# A minibinder against PTS sugar transporter subunit IIA

The target was subunit IIA of a PTS sugar transporter from an FCB-group bacterium. Its binding site combined helical surfaces with strand and loop residues, mixing nonpolar patches with many basic side chains.

Target sequence: MVRLSPYLQKGFIRFELETRVDPPEEEDYDPIKHVARVKEALIGEIADLLSATGHVANRNKLFLDLWNREKKASTAVGHGIAIPHIRTRQVKDVLLGFARSTEGYEFAAPDGEKVHFFVVIVGPSFDPDMYLKIYKAVAEMFRYDGVREKLADTWTEGEIYRLFDGK

Starting binder: MDDDYIERIVERLAKFFGLTDSEIEQFRKLMKRIDDDDDDDREDVFDLLINLVIVIYLNRAIR

Predicted complex (target, then binder):
Amino acid sequence: MVRLSPYLQKGFIRFELETRVDPPEEEDYDPIKHVARVKEALIGEIADLLSATGHVANRNKLFLDLWNREKKASTAVGHGIAIPHIRTRQVKDVLLGFARSTEGYEFAAPDGEKVHFFVVIVGPSFDPDMYLKIYKAVAEMFRYDGVREKLADTWTEGEIYRLFDGK
Amino acid sequence: MDDDYIERIVERLAKFFGLTDSEIEQFRKLMKRIDDDDDDDREDVFDLLINLVIVIYLNRAIR
């Protein structure tokens, strides 16, 4: 099993996502358009966090790559989890990000639940094998008993790294 | 996209994740619900299929 913490250390940890998009007034409310605005704003915050690592060539191209992928089909996988992901020319190595939200976001999840945990996986377009290994390791982490509760409760980067490594 | 290509990706992902026959059946059902729009190509299909297999994988019982 590949260790995740080295990729997360090059990436980012955001303990509480900052994105907030107020719904329009009730007369103009369209839940599909509102969810899309929220998702676009969240992808924007994620692109900013990834760019701040110094490992992204062009923030706006990365944003477009991530947003275009999200628009094709939600990257929510159920159980309060989304895995925004893309292979792109904007990075030379795999970057891993972790972010959470106490209240959660509407993210068009297949189980209809809000998403509280975002694990972001961005990799170079020419290396699918490591990308797939990292993807599987992220899924395995969430299958261990109590991991989501522990990820929700800690404010220590060291504990996040240990949880990503299966400790 | 070519059915043979899609099937090879399905087999690769099923083997890599160790899906059971029941889980492979669920995977194929989810693909049919999405595969109405032959929009774009091999990278897009791979990324979509990996997302689907993770949905199935996470529905397994907690260890």
């Amino acid at each position: 099993m590949v260790r995740l913490s080295p990729y997360l250390q090059k990436g980012f940890i955001r303990f509480e996502l900052e994105t907030r998009v107020d719904p329009p007034e009730e007369e103009d409310y369209d839940p599909i358009k509102h969810v899309a605005r929220v998702k676009e704003a969240l992808i924007g915050e994620i692109a900013d966090l990834l760019s701040a690592t110094g490992h992204v060539a062009n923030r706006n191209k990365l944003f477009l790559d991530l947003w275009n992928r999200e628009k094709k089909a939600s990257t929510a996988v159920g159980h309060g989890i989304a895995i925004p992901h893309i292979r792109t020319r904007q990075v030379k190595d795999v970057l891993l990000g972790f972010a959470r939200s106490t209240e959660g976001y509407e993210f068009a999840a297949p189980d209809g639940e809000k998403v509280h945990f975002f694990v972001v996986i961005v990799g170079p377009s020419f290396d699918p094998d490591m990308y797939l290994k990292i993807y599987k390791a992220v899924a395995e982490m969430f299958r261990y008993d109590g991991v989501r509760e522990k990820l929700a409760d800690t404010w220590t980067e060291g504990e996040i790294y240990r949880l990503f490594d299966g400790k | 996209m070519d059915d043979d290509y899609i099937e090879r990706i399905v087999e690769r992902l099923a083997k890599f994740f160790g899906l059971t026959d029941s889980e492979i059946e669920q995977f194929r059902k989810l693909m049919k619900r999405i595969d109405d729009d032959d929009d774009d190509d091999r990278e897009d299909v791979f990324d979509l299929l990996i997302n689907l297999v993770i949905v199935i994988y996470l529905n397994r019982a907690i260890r």

The 63-residue binder met this site with its first and third helices. Below, residues numbered up to 63 are the binder's, and all higher numbers are the target's. Every structure and binding change came from computation, and none was measured.

## 1. F16K+R63E

In helix 1, Phe16 lay against the target's Leu132, Lys133 and Lys136, while the terminal Arg63 formed a salt bridge with Glu140. Relative to the starting design, the swaps were predicted to weaken the interaction. The mutant could not be placed reliably, leaving its contacts unknown. Each swap may have brought like charges together.

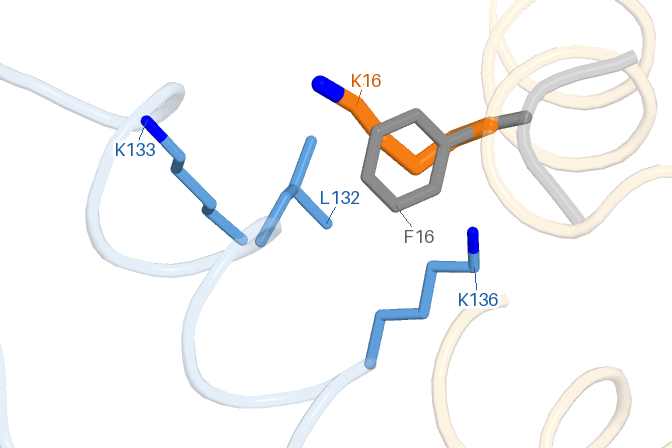
F16K beside Leu132, Lys133 and Lys136, with the old side chain gray, the new one orange and target residues blue. Here and below, any dashes link polar atoms that lie close in one sampled model; the discussion ignores those that don't recur across predictions.

## 2. V55L+R63N

Val55, in helix 3, touched Val77 and Pro110 in the target's loops, and Arg63 paired with Glu140. In the model, these swaps rendered the binder less sticky. Leu55 kept only Pro110, and Asn63 found no lasting partner. Poorer fit of the longer side chain or the missing salt bridge could have been responsible.

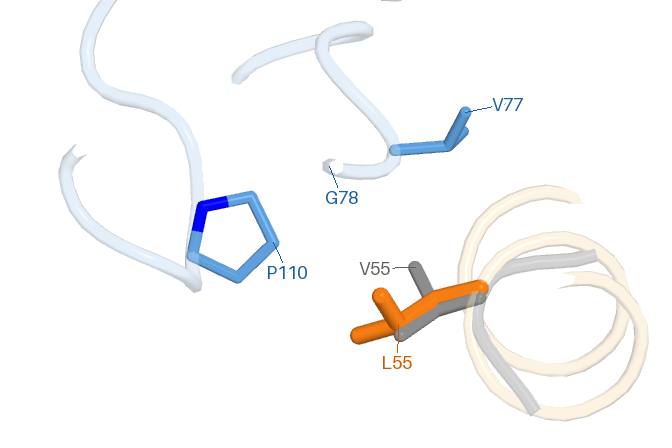
V55L with the target's Val77, Gly78 and Pro110.

## 3. M31S+I34Y

Met31 and Ile34, in helix 2, had no persistent contact with the target. The predicted binding outlook for this mutant was positive, and it became the current lead. Tyr34 merely grazed Ala73, and Ser31 made no steady contact. Elsewhere, Phe46 reached Arg87 and Leu58 reached Arg143, suggesting an indirect effect on how the binder sat.

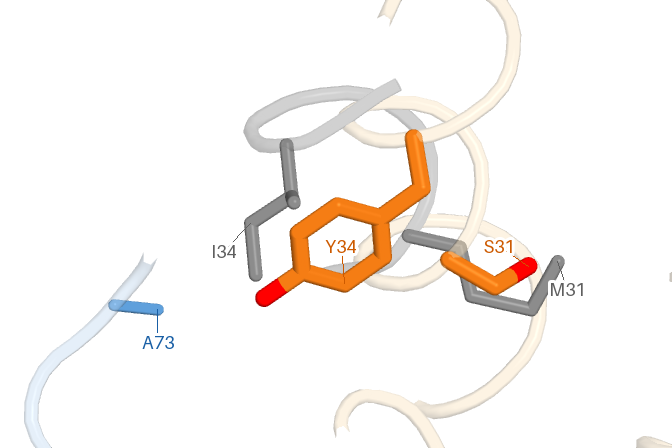
M31S+I34Y near the target's Ala73, with the old binder laid onto the new pose.

## 4. D47S

Asp47, in helix 3, formed a salt bridge with Arg87, rested against His85 and hydrogen-bonded to it through the backbone. The D47S mutant showed improved predicted binding and took over as the current lead. Ser47 hydrogen-bonded to both Arg69 and His85. A small hydroxyl apparently suited this spot better than a carboxylate, even at the price of a salt bridge.

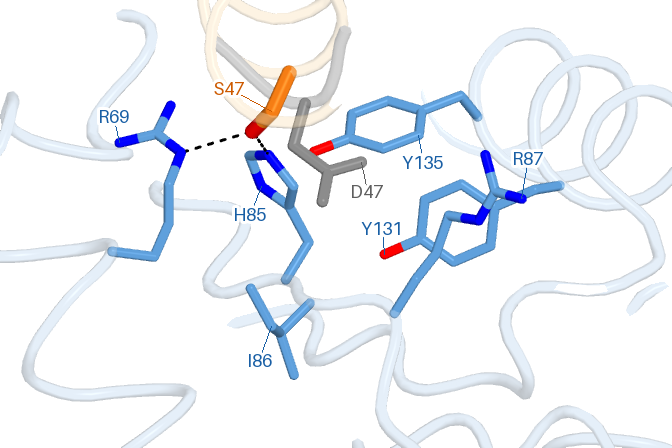
D47S among the target's Arg69, His85 and Arg87.

## 5. R12M+L13I+F16W+Y57K

Arg12 paired with Asp129, Leu13 touched Leu132, and Phe16 covered Leu132, Lys133 and Lys136. In helix 3, Tyr57 lay along Ala139, Glu140 and Arg143, hydrogen-bonding to Glu140. All told, the mutant was expected to bind far more weakly.

Met12 traded the salt bridge for contact with Leu132, which Ile13 scarcely reached. Trp16 exchanged Lys136 for Asp129, and Lys57 only brushed the like-charged Arg143. The damage was probably spread over both helices.

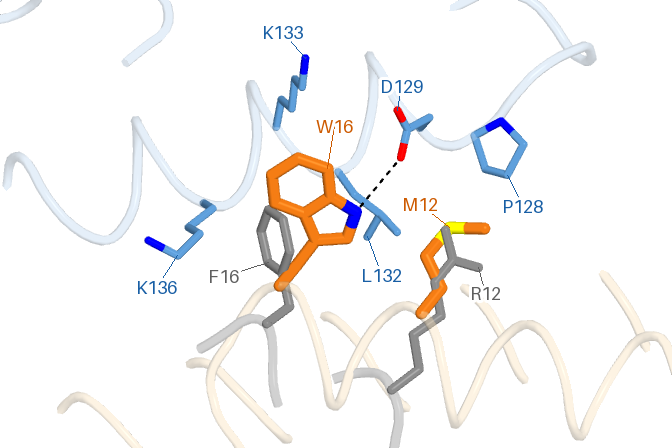
R12M and F16W against the target's Asp129, Leu132, Lys133 and Lys136.

## 6. F16I+F17A

Phe16 touched Leu132, Lys133 and Lys136, and its neighbor Phe17 also leaned on Lys136. Relative to the current lead, the swaps made the computed interaction much weaker. Ile16 retained only Leu132, and Ala17 lost contact. Removing both rings probably deprived helix 1 of its hold on Lys136, whose long hydrocarbon stem offers a packing surface.

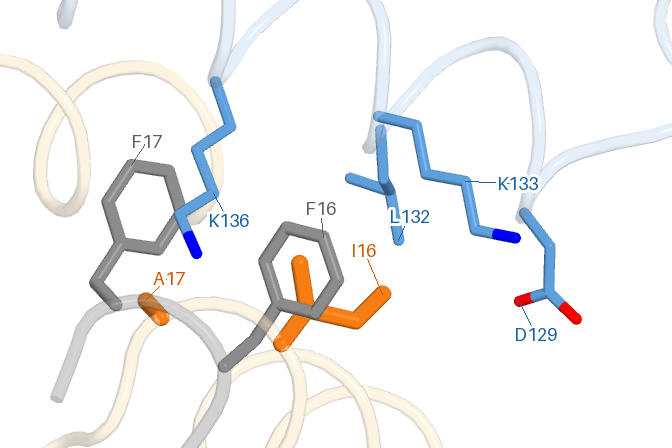
F16I+F17A opposite the target's Leu132, Lys133 and Lys136.

## 7. Y57E+R63L

Tyr57 spanned Ala139, Glu140 and Arg143, while Arg63 now sat near the like-charged Arg148. The swaps left the modelled binder about as sticky as before, and neither was kept. Glu57 formed a salt bridge with Arg143, and Leu63 had no steady partner. Better charge matching may have offset the loss of the ring.

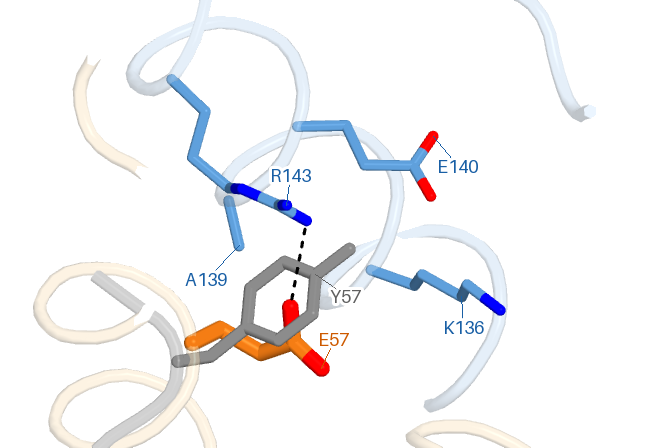
Y57E near the target's Ala139, Glu140 and Arg143.

## 8. F16V+N51T

Phe16 rested on Leu132, Lys133 and Lys136, and Asn51, midway along helix 3, touched Thr75. The computed outlook for binding was positive, making this mutant the current lead.

Val16 preserved contact with Leu132 and Lys136, including a backbone hydrogen bond to the latter. Thr51 kept Thr75 and added a hydrogen bond to Arg69, while Phe17 gained Tyr135. The smaller side chains may have let the binder settle more snugly, though neither swap was tested alone.

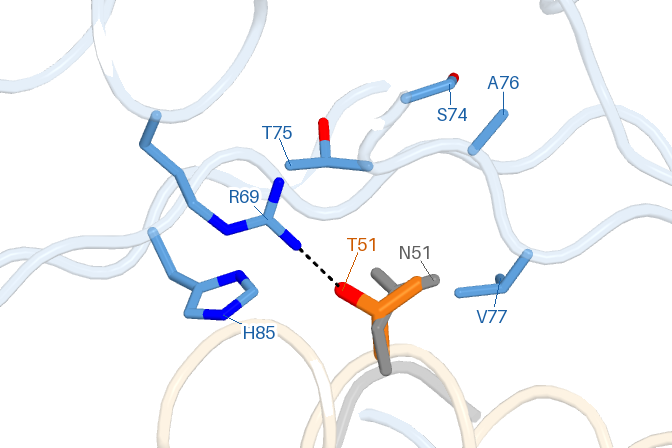
N51T among the target's Arg69, Ser74, Thr75 and His85.

## 9. D41T+F46Y

Asp41, in a loop, had no regular partner, while Phe46 in helix 3 lay against Arg87 and Leu132. The mutant showed essentially unchanged predicted binding and was set aside. Tyr46 kept both contacts and Thr41 made none, so the added hydroxyl seemed tolerated without being useful.

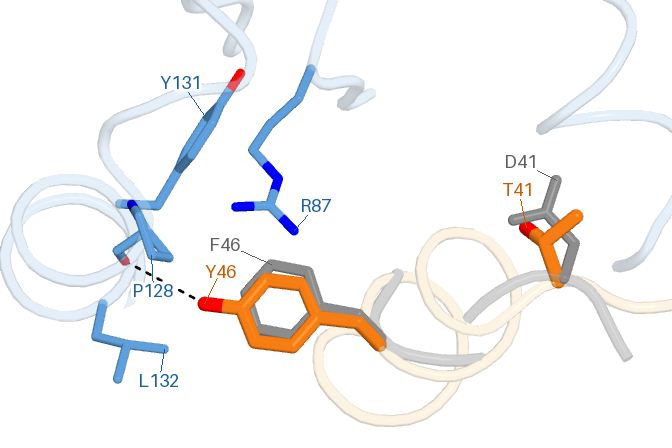
D41T+F46Y, shown with the target's Arg87, Pro128, Tyr131 and Leu132.

## 10. R12K+D40L+F46Y+R60S

Arg12 paired with Asp129 and touched Pro128 and Leu132, while Asp40 was a loop residue without steady contacts. Phe46 met Arg87 and Leu132, and Arg60 pressed against Arg143. Altogether, the mutant was predicted to bind more strongly, and all four swaps passed into the current lead.

Lys12 maintained the salt bridge, Leu40 brushed Lys72, and Tyr46 shifted to Pro128. Ser60 removed a positive charge from beside Arg143, which Ala61 now touched. Relief of that repulsion was a plausible contributor, but its share could not be isolated.

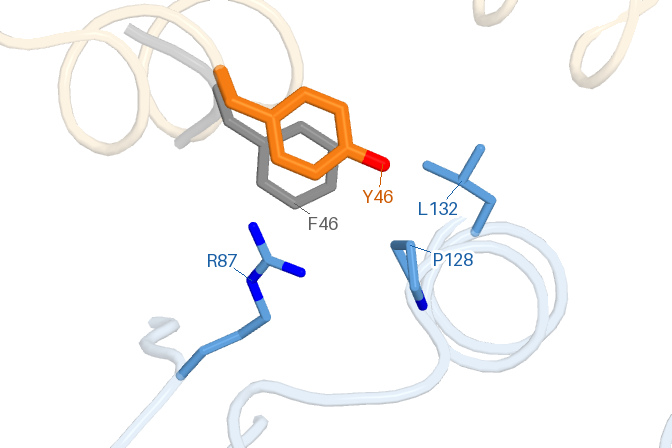
F46Y beside the target's Arg87, Pro128 and Leu132.

## 11. E43D+S47P+L48E+Y57F

Along helix 3, Glu43 paired with Arg87, Ser47 hydrogen-bonded to Arg69 and His85, and Leu48 touched Arg69 and Ala73. Tyr57 stretched from Lys136 to Arg143, hydrogen-bonding to the latter. Against the current lead, the swaps weakened the predicted interaction.

The shorter Asp43 lost its salt bridge, Pro47 kept the backbone hydrogen bonds but not the side-chain ones, and Glu48 lost Arg69. Phe57 gave up Lys136 and the bond to Arg143. The vanished polar links probably mattered, and proline may also have strained the helix.

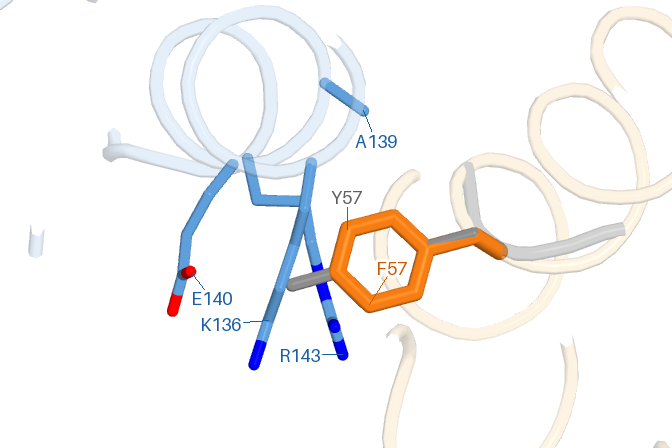
Y57F against the target's Lys136, Ala139, Glu140 and Arg143.

## 12. L48A+I50K+Y57H+N59S

Leu48 touched Arg69 and Ala73, Ile50 sat against His85 and Tyr135, Tyr57 extended from Lys136 to Arg143, and Asn59 hydrogen-bonded to His79. These swaps rendered the binder less sticky in the model.

Ala48 and Ser59 hardly reached the target, and Lys50 kept Tyr135 but lost His85. His57 hydrogen-bonded to Glu140 and Arg143 yet left Lys136 and Ala139. The new polar contacts apparently did not repay the lost packing.

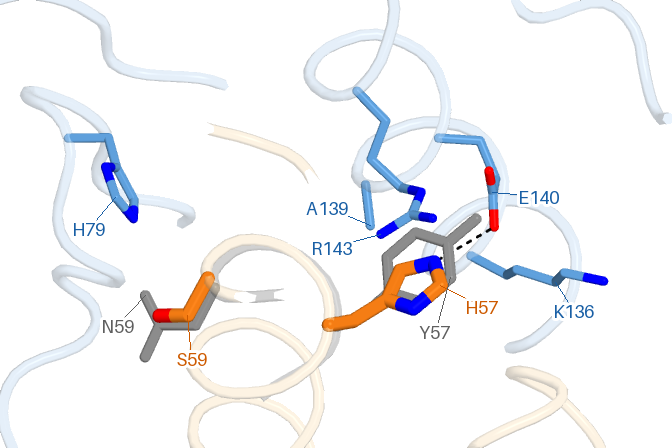
Y57H and N59S with the target's His79, Glu140 and Arg143.

## 13. S47A+I54L+L58A+A61M

Ser47 bonded to Arg69 and His85. Ile54 and Leu58 shared Val77 and Ala139, with Ile54 also reaching Ile83, while Leu58 and Ala61 touched Arg143. The predicted binding outlook was strongly negative.

Ala47 retained only a backbone bond to His85, and Met61 stayed on Arg143. Leu54 held only Ile83, and Ala58 made just a backbone bond to His79. Uncovering Val77 and Ala139 while removing the serine hydroxyl likely undermined both the nonpolar and the polar anchoring.

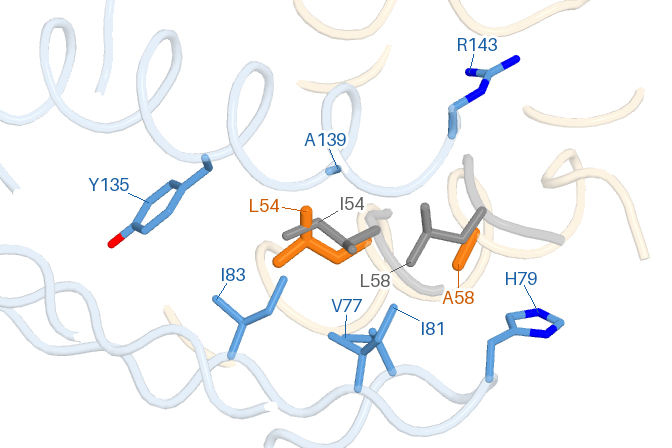
I54L and L58A facing the target's Val77, Ile83 and Ala139.

## 14. V16E+T51V

Val16 touched Leu132 and made a backbone hydrogen bond to Lys136, while Thr51 bonded to Arg69 and rested on Thr75. The mutant showed little change in computed binding, so the current lead stood. Glu16 preserved both contacts. Val51 lost the hydrogen bond but lightly touched its surroundings, including Val77 and Ile83. Since valine and threonine are similar in shape, fit may have mattered more here than the hydroxyl.

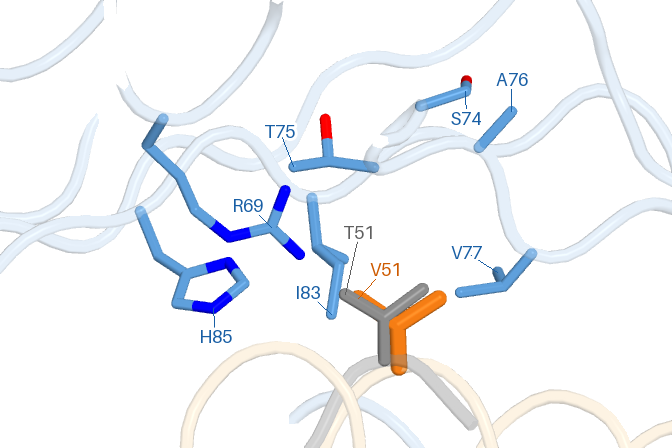
T51V surrounded by the target's Arg69, Thr75, Val77, Ile83 and His85.

## 15. F17Y+T51H

Phe17 lay against Tyr135 and Lys136, and Thr51 engaged Arg69 and Thr75. Overall, the mutant was expected to bind much more weakly. Tyr17 hydrogen-bonded to the backbone of Lys136 but lost Tyr135. His51 exchanged Arg69 for bonds to the backbone of Ser74 and Ala76. Despite these new bonds, either larger side chain may have disturbed a close fit.

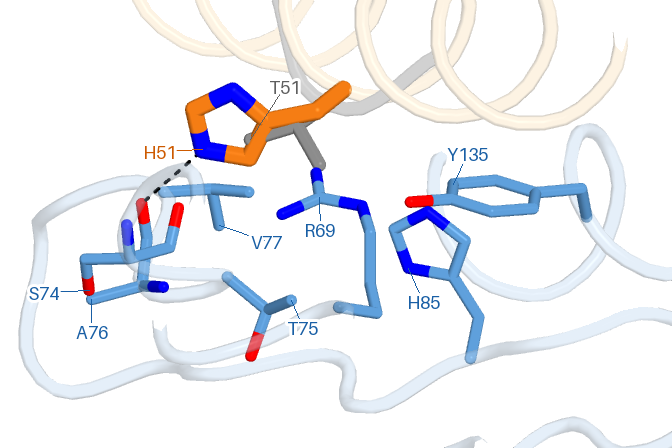
T51H beside the target's Arg69, Ser74, Thr75 and Ala76.

## 16. F17E+S47E

Phe17 contacted Tyr135 and Lys136, and Ser47 bonded to Arg69 and His85. Compared with the current lead, the swaps made the predicted interaction far weaker. Glu17 kept only Lys136. Glu47 gained a salt bridge to Arg87 and a hydrogen bond to Tyr131, but Thr51 and Ile54 each lost a contact. As with Asp47, a partly buried carboxylate may have cost more than its salt bridge returned, although losing Phe17 could also explain the result.

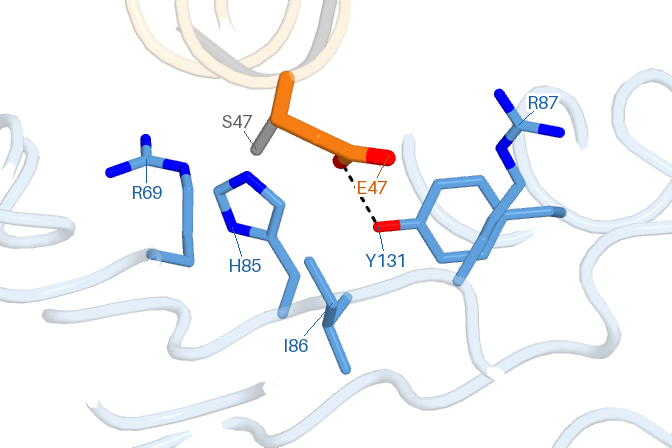
S47E among the target's Arg69, His85, Arg87 and Tyr131.

## 17. V16L+F17D

Val16 met Leu132 and Lys136, and Phe17 met Tyr135 and Lys136. The swaps left the modelled binder much less sticky. Leu16 touched only Lys136, while Asp17 lost both partners and merely skimmed Arg143. Helix 1 had probably lost a nonpolar anchor that a short acid could not replace.

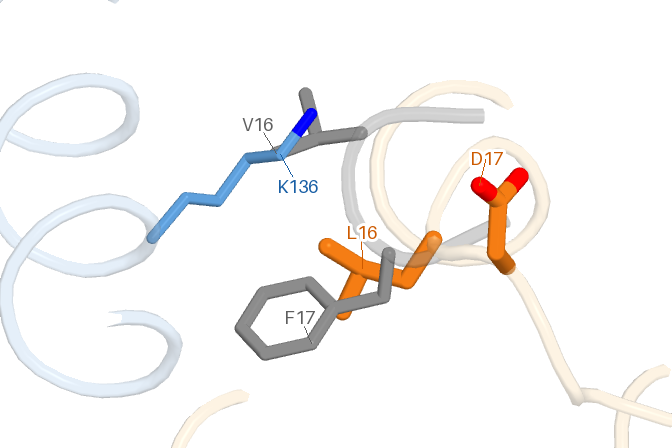
V16L+F17D near the target's Lys136, with the old binder laid onto the new pose.

## What the target wanted

The best design was mutant 10, carrying R12K+F16V+M31S+I34Y+D40L+F46Y+D47S+N51T+R60S. It was predicted to bind far better than the start, with a confidently modelled interface.

Final binder: MDDDYIERIVEKLAKVFGLTDSEIEQFRKLSKRYDDDDDLDREDVYSLLITLVIVIYLNSAIR

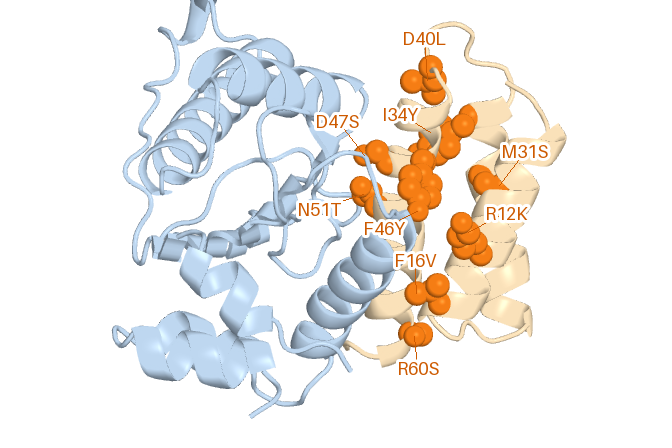
The final complex, with the target pale blue, the binder pale orange and side chains that differ from the start as orange spheres.

Helix 3 carried most of the interface. The predictions favored nonpolar Ile50, Ile54, Val55 and Leu58 over the target's His85, Tyr135, Val77, Ile83, Pro110 and Ala139. Near Arg69 they favored compact side chains: serine at 47, the only swap tested alone, and threonine or valine at 51. Tyr57 covered the stretch from Lys136 to Arg143, where glutamate also appeared tolerable.

In helix 1, the predictions favored Phe17 against Tyr135 and Lys136. Every mutant replacing it fared far worse, though each carried a second swap. Position 16 accepted valine or glutamate and did not need a ring. Around the edges, Lys12, Glu43 and Asp44 complemented the target's Asp129, Arg87 and Lys72.

Since most swaps came in groups, the cautions remained inferences. The predictions argued against acids at 17 or 47, bulk at 51, positive charge beside Arg143, and giving up nonpolar packing for extra hydrogen bonds.